User: The target is the acyl-coenzyme A thioesterase THEM4 from an unclassified Pseudofrankia: MCGGCQTAERCRLGIETEQLVDGGVVYTLTCPWESEGGPRVAHGGWTAGVLDEVVGHVPLLHGQLAVTGQLAVRFVKPVPVGWPLRATARLTGREGRRWHVEAELTLASTGALLAAAQAVLVARDVDHFARHEAWLAEQDQSARASGDQSAPDGREEERG

The starting design is an 87-residue minibinder: SDDNRYRMVIEVELENYDDPDFPKSVVFIYVMDPEEIPPIQIFEFDDYTITLRFEIDENGDVFVEVEIEDHVTGEVRTEDYVFPNPN

Co-folded model of the target and the binder:
């Protein structure tokens, strides 16, 4: 049973705990044996999947739906199957719709770096939706000239 | 003075079916001693399977075949890379 894991995908990745930190997230995890790519070494696809999962969670913690635009994965050392690991991610910058996130995968016992990622996530919610609504309104005649449309009073803060 | 580890940079550009306004790519960066180089790595990334096959020849040069399968179109393409022995 995955303690603290919220999705079947996180359980398949071997994610055991998740902790929110300033500007990011920290996972504790162990590479499951079915993700072995060589003798006691994690398959690179597993490593990339973990790093993609942790970077993608950073915008979500800020209430922002985003899609991956770019992902660079650096494989530094073989990742041992069955050993306690940490995956950490942090926001490093924002520019327009782009969220820059960095992540690291380390041995829990020593802090040794095994792999790292740099990602650009692209926000899709408010700005993209507003442009699409404006385009649709142009097709139907009337537009939201006031600009005071849906201001949903519910904004992040753990409402749910 | 020069680092004798392999530094292999493999950039794969992809079609972004989720957000056509934003280019999609994945970059694999390996910094490894020769004995650490895996023979095969398979990545599932969104609508793609990307397979990297590594071979090191007698001169220590690393040849990488990159196979990209697009699950939306069913097309498969390959790209080849050569990374010379850093020694």
């Amino acid at each position: 049973m995955c303690g603290g894991c919220q999705t079947a995908e996180r359980c398949r990745l071997g994610i055991e705990t998740e902790q929110l930190v300033d500007g990011g997230v920290v996972y504790t995890l162990t590479c499951p044996w079915e993700s072995e790519g060589g003798p006691r070494v994690a398959h690179g696809g597993w490593t990339a999947g973990v790093l993609d999962e942790v970077v993608g969670h950073v915008p979500l913690l800020h209430g922002q739906l985003a899609v991956t635009g770019q992902l660079a994965v650096r494989f530094v050392k073989p990742v041992p199957v069955g050993w306690p690991l940490r995956a950490t991610a942090r926001l490093t910058g924002r520019e327009g719709r782009r969220w820059h996130v960095e992540a690291e995968l380390t041995l829990a016992s020593t802090g040794a770096l095994l792999a790292a990622a740099q990602a650009v996530l692209v926000a899709r919610d408010v700005d993209h939706f507003a442009r699409h609504e404006a385009w649709l309104a142009e097709q139907d005649q009337s537009a939201r000239a006031s600009g005071d449309q849906s201001a949903p009073d519910g904004r992040e803060e753990e409402r749910g | 003075s020069d680092d004798n580890r392999y530094r292999m940079v493999i950039e794969v550009e992809l079609e972004n079916y989720d957000d056509p306004d934003f280019p999609k790519s994945v970059v694999f960066i390996y910094v490894m001693d020769p004995e650490e180089i895996p023979p095969i790595q398979i990545f599932e990334f969104d609508d793609y399977t990307i397979t990297l096959r590594f071979e090191i020849d007698e001169n220590g040069d690393v040849f990488v075949e990159v196979e990209i399968e697009d699950h939306v179109t069913g097309e498969v393409r390959t790209e080849d890379y050569v990374f010379p022995n850093p020694n």

Where do they meet?

Advisor: The binder's second strand pairs with a target strand, with Ser25, Val27, Ile29 and Val31 making backbone hydrogen bonds to target Gly69, Leu71, Val73 and Phe75. The binder's third strand lies by target His43 and the helix bearing Gly44, Gly45 and Ala48, while a binder loop reaches target Arg97 and Arg124.

All structures and binding effects here come from prediction, not laboratory measurement. Each trial mutates the best binder so far, called the parent.

User: What does Phe43Met do in the first trial?

Advisor: Affinity is expected to stay about the same, so the parent is retained. In the third strand, Phe43 rests against target Gly44, Gly45, Ala48 and Phe75, whereas methionine finds no lasting partner. The contacts don't explain why that loss costs so little.

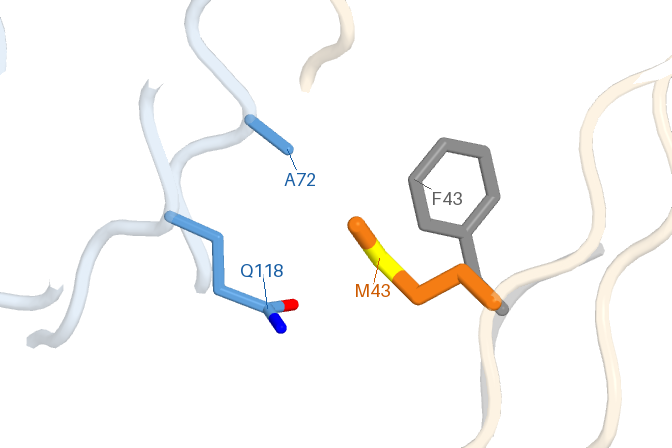
Phe43Met near target Ala72 and Gln118, with the old side chain gray, the new one orange and target residues blue. These views use one predicted model apiece and draw its polar contacts as dashes; some don't hold up in repeat predictions, and the text doesn't count them.

User: And Phe43Arg?

Advisor: The calculation disfavors it, and it is dropped. The variant cannot be placed reliably on the target. Unlike methionine, arginine carries a charge, which probably suits the ring's largely nonpolar surroundings poorly.

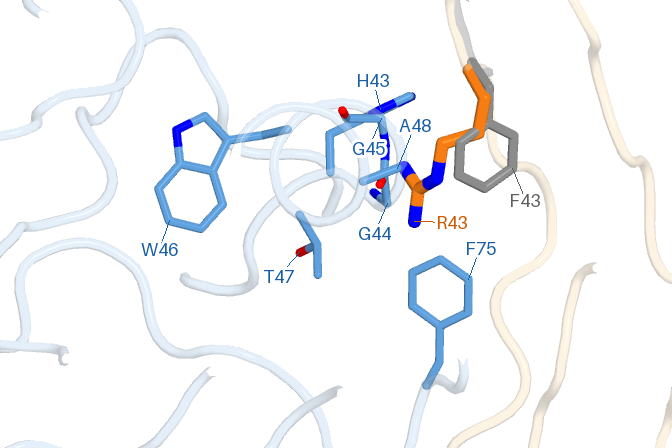
Phe43Arg overlaid on the parent's pose, near target Gly44, Gly45, Ala48 and Phe75.

User: What about Phe22Tyr with Gln41Lys?

Advisor: This pair is expected to reduce affinity and is discarded. In the parent, loop residue Phe22 touches target Val122, and third-strand Gln41 hydrogen-bonds to the backbone of target Gly44. The variant's position is uncertain, and either the added hydroxyl or the new charge could be responsible.

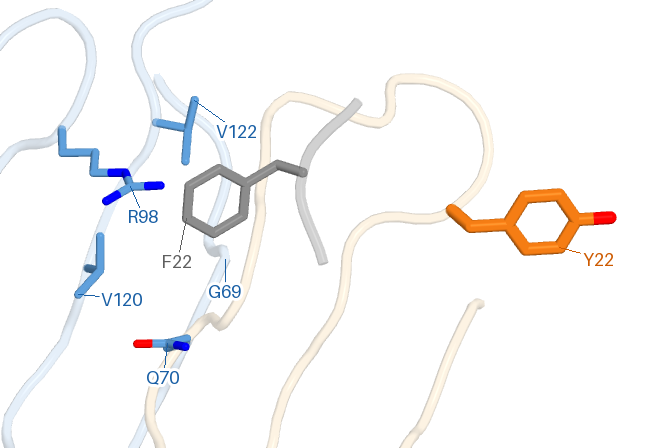
Phe22Tyr overlaid on the parent's pose, near target Gly69, Gln70 and Val122.

User: How do Asp19Asn and Tyr30Glu fare?

Advisor: They are disfavored by the calculation, so the parent stays. Asparagine lacks the charge behind loop residue Asp19's salt bridge to target Arg97, and glutamate replaces a second-strand ring lying against target Phase75. No dependable complex emerges, and either loss might matter.

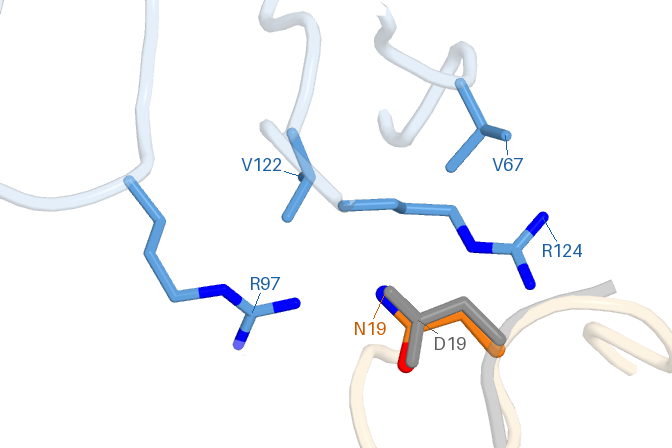
Asp19Asn overlaid on the parent's pose, near target Arg97 and Arg124.

User: Suppose the mutations are Phe22Leu and Phe45Asp.

Advisor: Reduced affinity is expected, and neither is kept. Leucine offers target Val122 a smaller side chain, while aspartate puts a negative charge where third-strand Phe45 grazes target Asp52 and Leu71. Repulsion from Asp52 is plausible, but the pose is unresolved and the two effects cannot be separated.

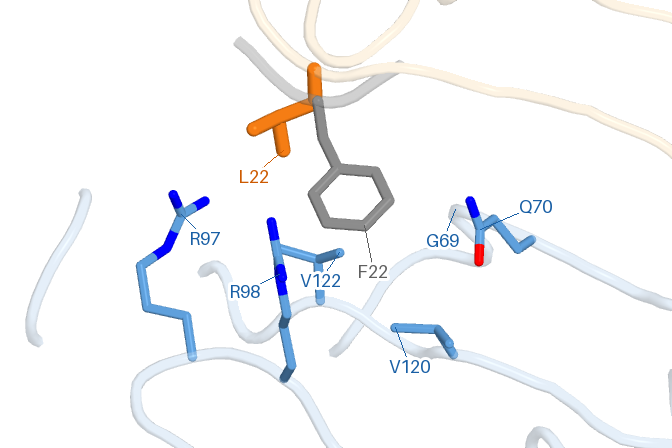
Phe22Leu overlaid on the parent's pose, near target Gly69, Gln70 and Val122.

User: What happens with Lys24Asn and Val26Ile?

Advisor: The calculation disfavors the combination, leaving the parent in place. Both sit in the pairing strand, where Lys24 only brushes target Thr68 and Gly69, and Val26 brushes target Leu71. Such light contacts don't explain why the variant lacks a reliable pose.

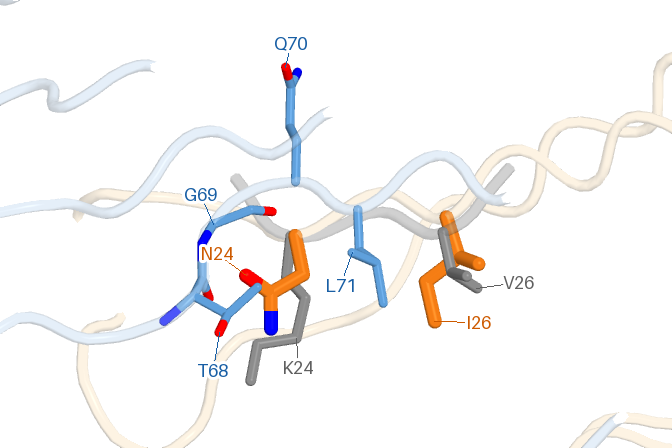
Lys24Asn and Val26Ile overlaid on the parent's pose, beside target Thr68 through Leu71.

User: And Asp19Trp with Phe45Val?

Advisor: These are expected to reduce affinity and are set aside. Tryptophan cannot form the salt bridge to target Arg97, and valine shrinks the side chain near target Leu71. The docking is uncertain. Both trials that remove Asp19's charge lose ground, though each includes another mutation.

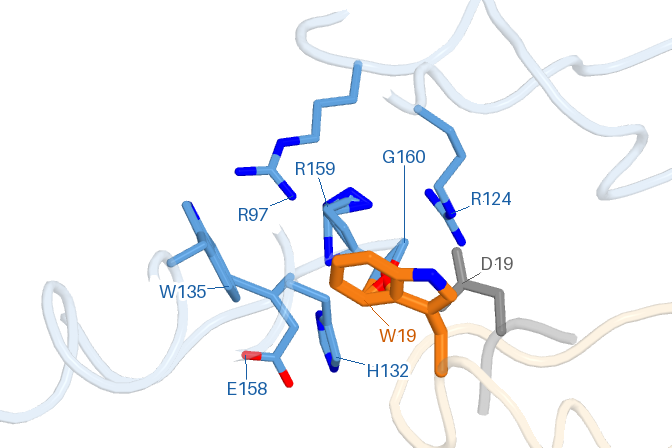
Asp19Trp with target Arg97, Arg124, His132 and Trp135.

User: What does Ile29Phe do alone?

Advisor: It is disfavored by the calculation and not retained. Ile29 makes backbone hydrogen bonds with target Val73 and Phe75 and leans on target Arg74. Phenylalanine yields no trustworthy pose, perhaps because the strand pairing benefits from isoleucine's compact, beta-branched shape.

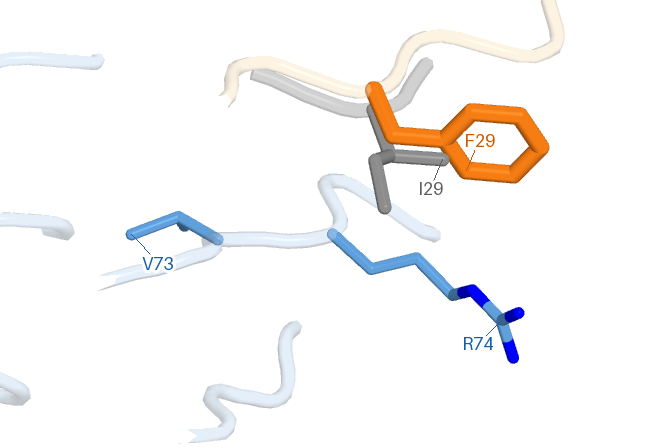
Ile29Phe with target Val73 and Arg74.

User: How about Asn16Asp?

Advisor: It is expected to enhance affinity, and this variant becomes the parent. Loop residue Asn16 hardly reaches target Thr68, whereas aspartate forms a salt bridge with target Arg124. Binder Asp18 also gains a hydrogen bond to target His132, and binder Val72 meets target Trp135. The added negative charge likely complements this arginine-rich patch.

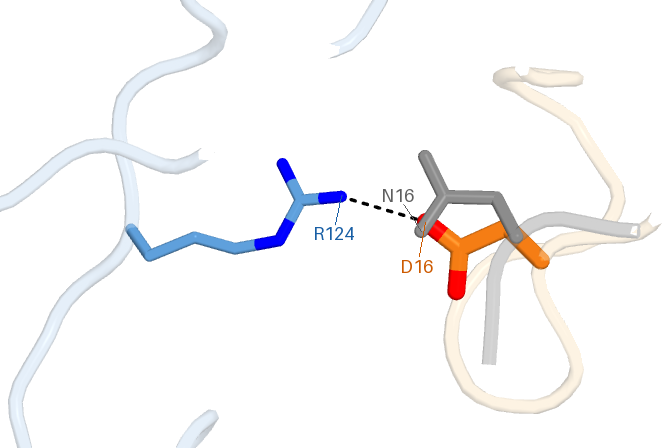
Asn16Asp with target Arg124.

User: What comes of Ile29Arg with Phe45Asp?

Advisor: The calculation strongly disfavors them, so both are dropped. Arginine brings a positive charge next to target Arg74, and aspartate removes a ring that now rests on target Thr68 and Leu71. Either could explain why no convincing complex forms.

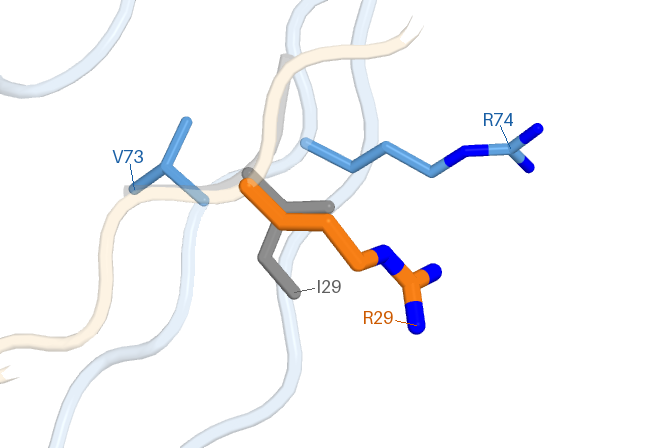
Ile29Arg overlaid on the parent's pose, near target Val73 and Arg74.

User: And Lys24Leu with Tyr30Phe?

Advisor: Together they are favored by the calculation, and both carry forward. Leu24 touches target Gly69 as lysine does, and Phe30 keeps the contact with target Phe75. The binder shifts, bringing its Val31 and Met32 against target Val76 and re-forming Val31's backbone bond to Phe75. Binder Asp18 leaves target His132, and binder Phe45 leaves target Thr68. Less polar side chains may seat the strand better, but neither mutation can be credited alone.

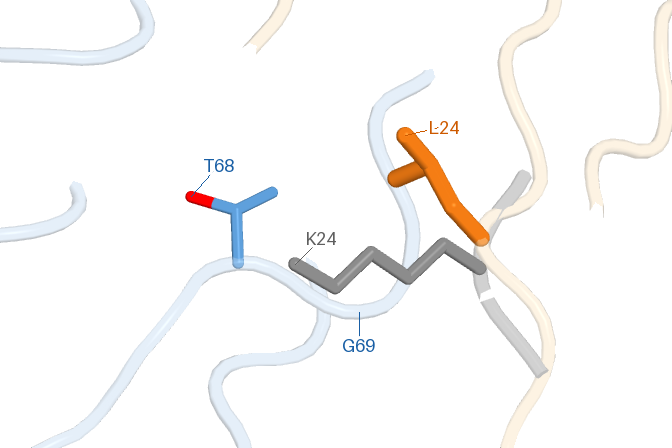
Lys24Leu with target Thr68 and Gly69.

User: What is the effect of Val31Asp?

Advisor: Enhanced affinity is expected, making this the new parent. Val31 touches target Arg74 and Val76. Aspartate gives up Val76 but adds a salt bridge to Arg74, while keeping the backbone bond to target Phase75. The charge pairing probably outweighs the lost nonpolar contact.

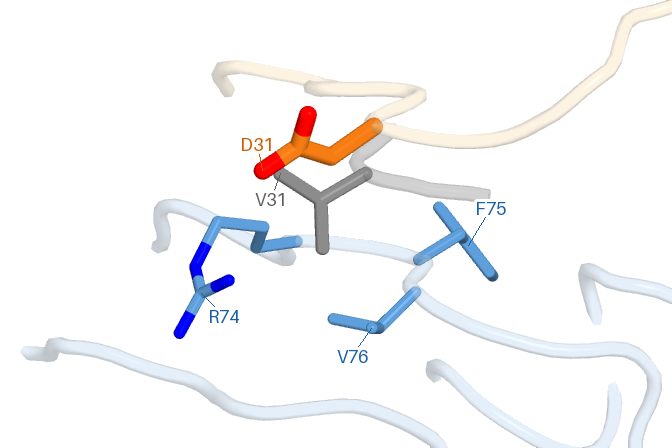
Val31Asp with target Arg74, Phe75 and Val76.

User: What about Leu24Lys with Asp31Pro?

Advisor: They are expected to reduce affinity sharply, and the parent stands. The variant has no reliable placement. Lysine replaces a leucine lying against target Thr68 and Gly69, though earlier parents tolerate it. Proline is the likelier cause, since it removes the salt bridge to target Arg74 and lacks the backbone NH used in strand pairing.

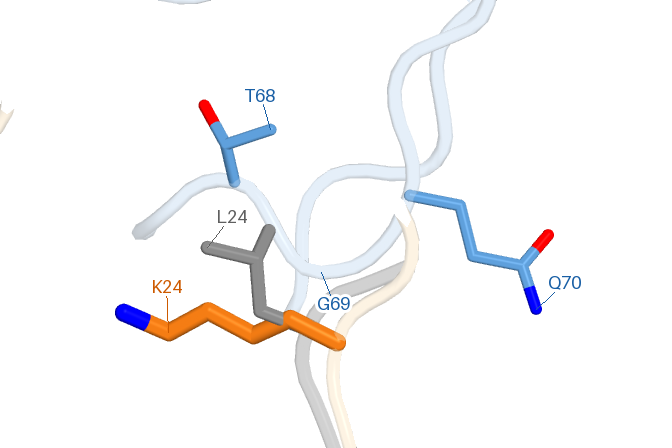
Leu24Lys overlaid on the parent's pose, near target Thr68, Gly69 and Gln70.

User: And Phe43Lys?

Advisor: It is strongly disfavored by the calculation and discarded. Lysine keeps contact with target Ala48, reaches target Gly49 and forms a salt bridge with target Asp52, but loses target Gly44, Gly45 and Phe75. As with arginine, a positive charge seems ill suited here, even when it finds a partner.

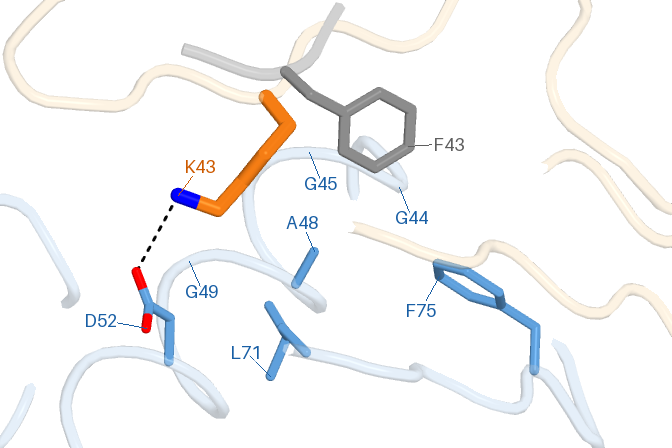
Phe43Lys with target Gly44, Gly45, Ala48, Asp52 and Phe75.

User: How do Arg7Glu and Ile42Glu fare?

Advisor: The calculation favors the pair, and both are kept. In the first strand, Arg7 only skims target Arg74, whereas glutamate forms a salt bridge with it, plausibly turning repulsion into attraction. In the third strand, Glu42 loses isoleucine's packing against target His43, but keeps the backbone hydrogen bond to it and adds one with target Gly45. Binder Phe22 also reaches target Gly69. Each mutation's share is unknown.

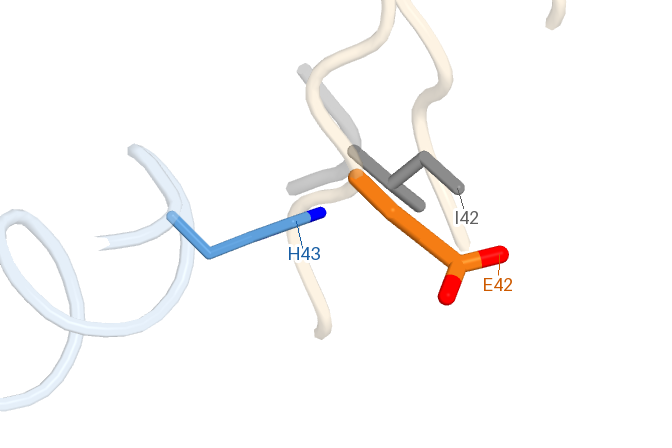
Ile42Glu with target His43.

User: Which design is best overall?

Advisor: The one from that last trial, carrying Arg7Glu, Asn16Asp, Lys24Leu, Tyr30Phe, Val31Asp and Ile42Glu. It is expected to bind far better than the start, with a confidently predicted interface: SDDNRYEMVIEVELEDYDDPDFPLSVVFIFDMDPEEIPPIQEFEFDDYTITLRFEIDENGDVFVEVEIEDHVTGEVRTEDYVFPNPN

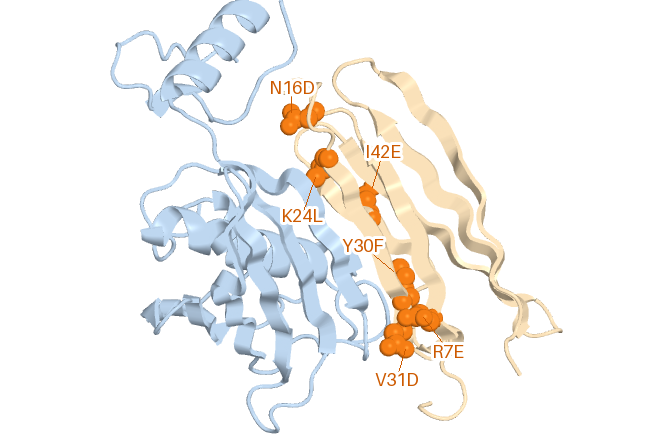
The final complex, with the target pale blue, the binder pale orange and side chains that differ from the start as orange spheres.

User: What does this target want from a binder?

Advisor: The predictions favor backbone pairing from binder positions 25, 27, 29 and 31 to target Gly69 through Phe75, with isoleucine at 29. They also favor acidic side chains facing the target's arginines: Glu7 and Asp31 at Arg74, and Asp19 at Arg97. Asp16 is favored too, although its bridge to Arg124 is not among the final contacts.

Nonpolar binder residues fill out the modelled interface, with Phe22 on target Val122, Leu24 on target Thr68 and Gly69, Phe45 on target Leu71, and Phe30, Met32 and Phe43 around target Phe75. Binder Gln41 and Glu42 add hydrogen bonds at target His43 through Gly45.

The clearest things to avoid are a positive charge at binder position 43, where methionine is tolerated, and phenylalanine at 29. With less certainty, because the mutations come in pairs, the predictions also argue against arginine at 29, proline at 31, losing Asp19's charge, and replacing Phe22 or Phe45.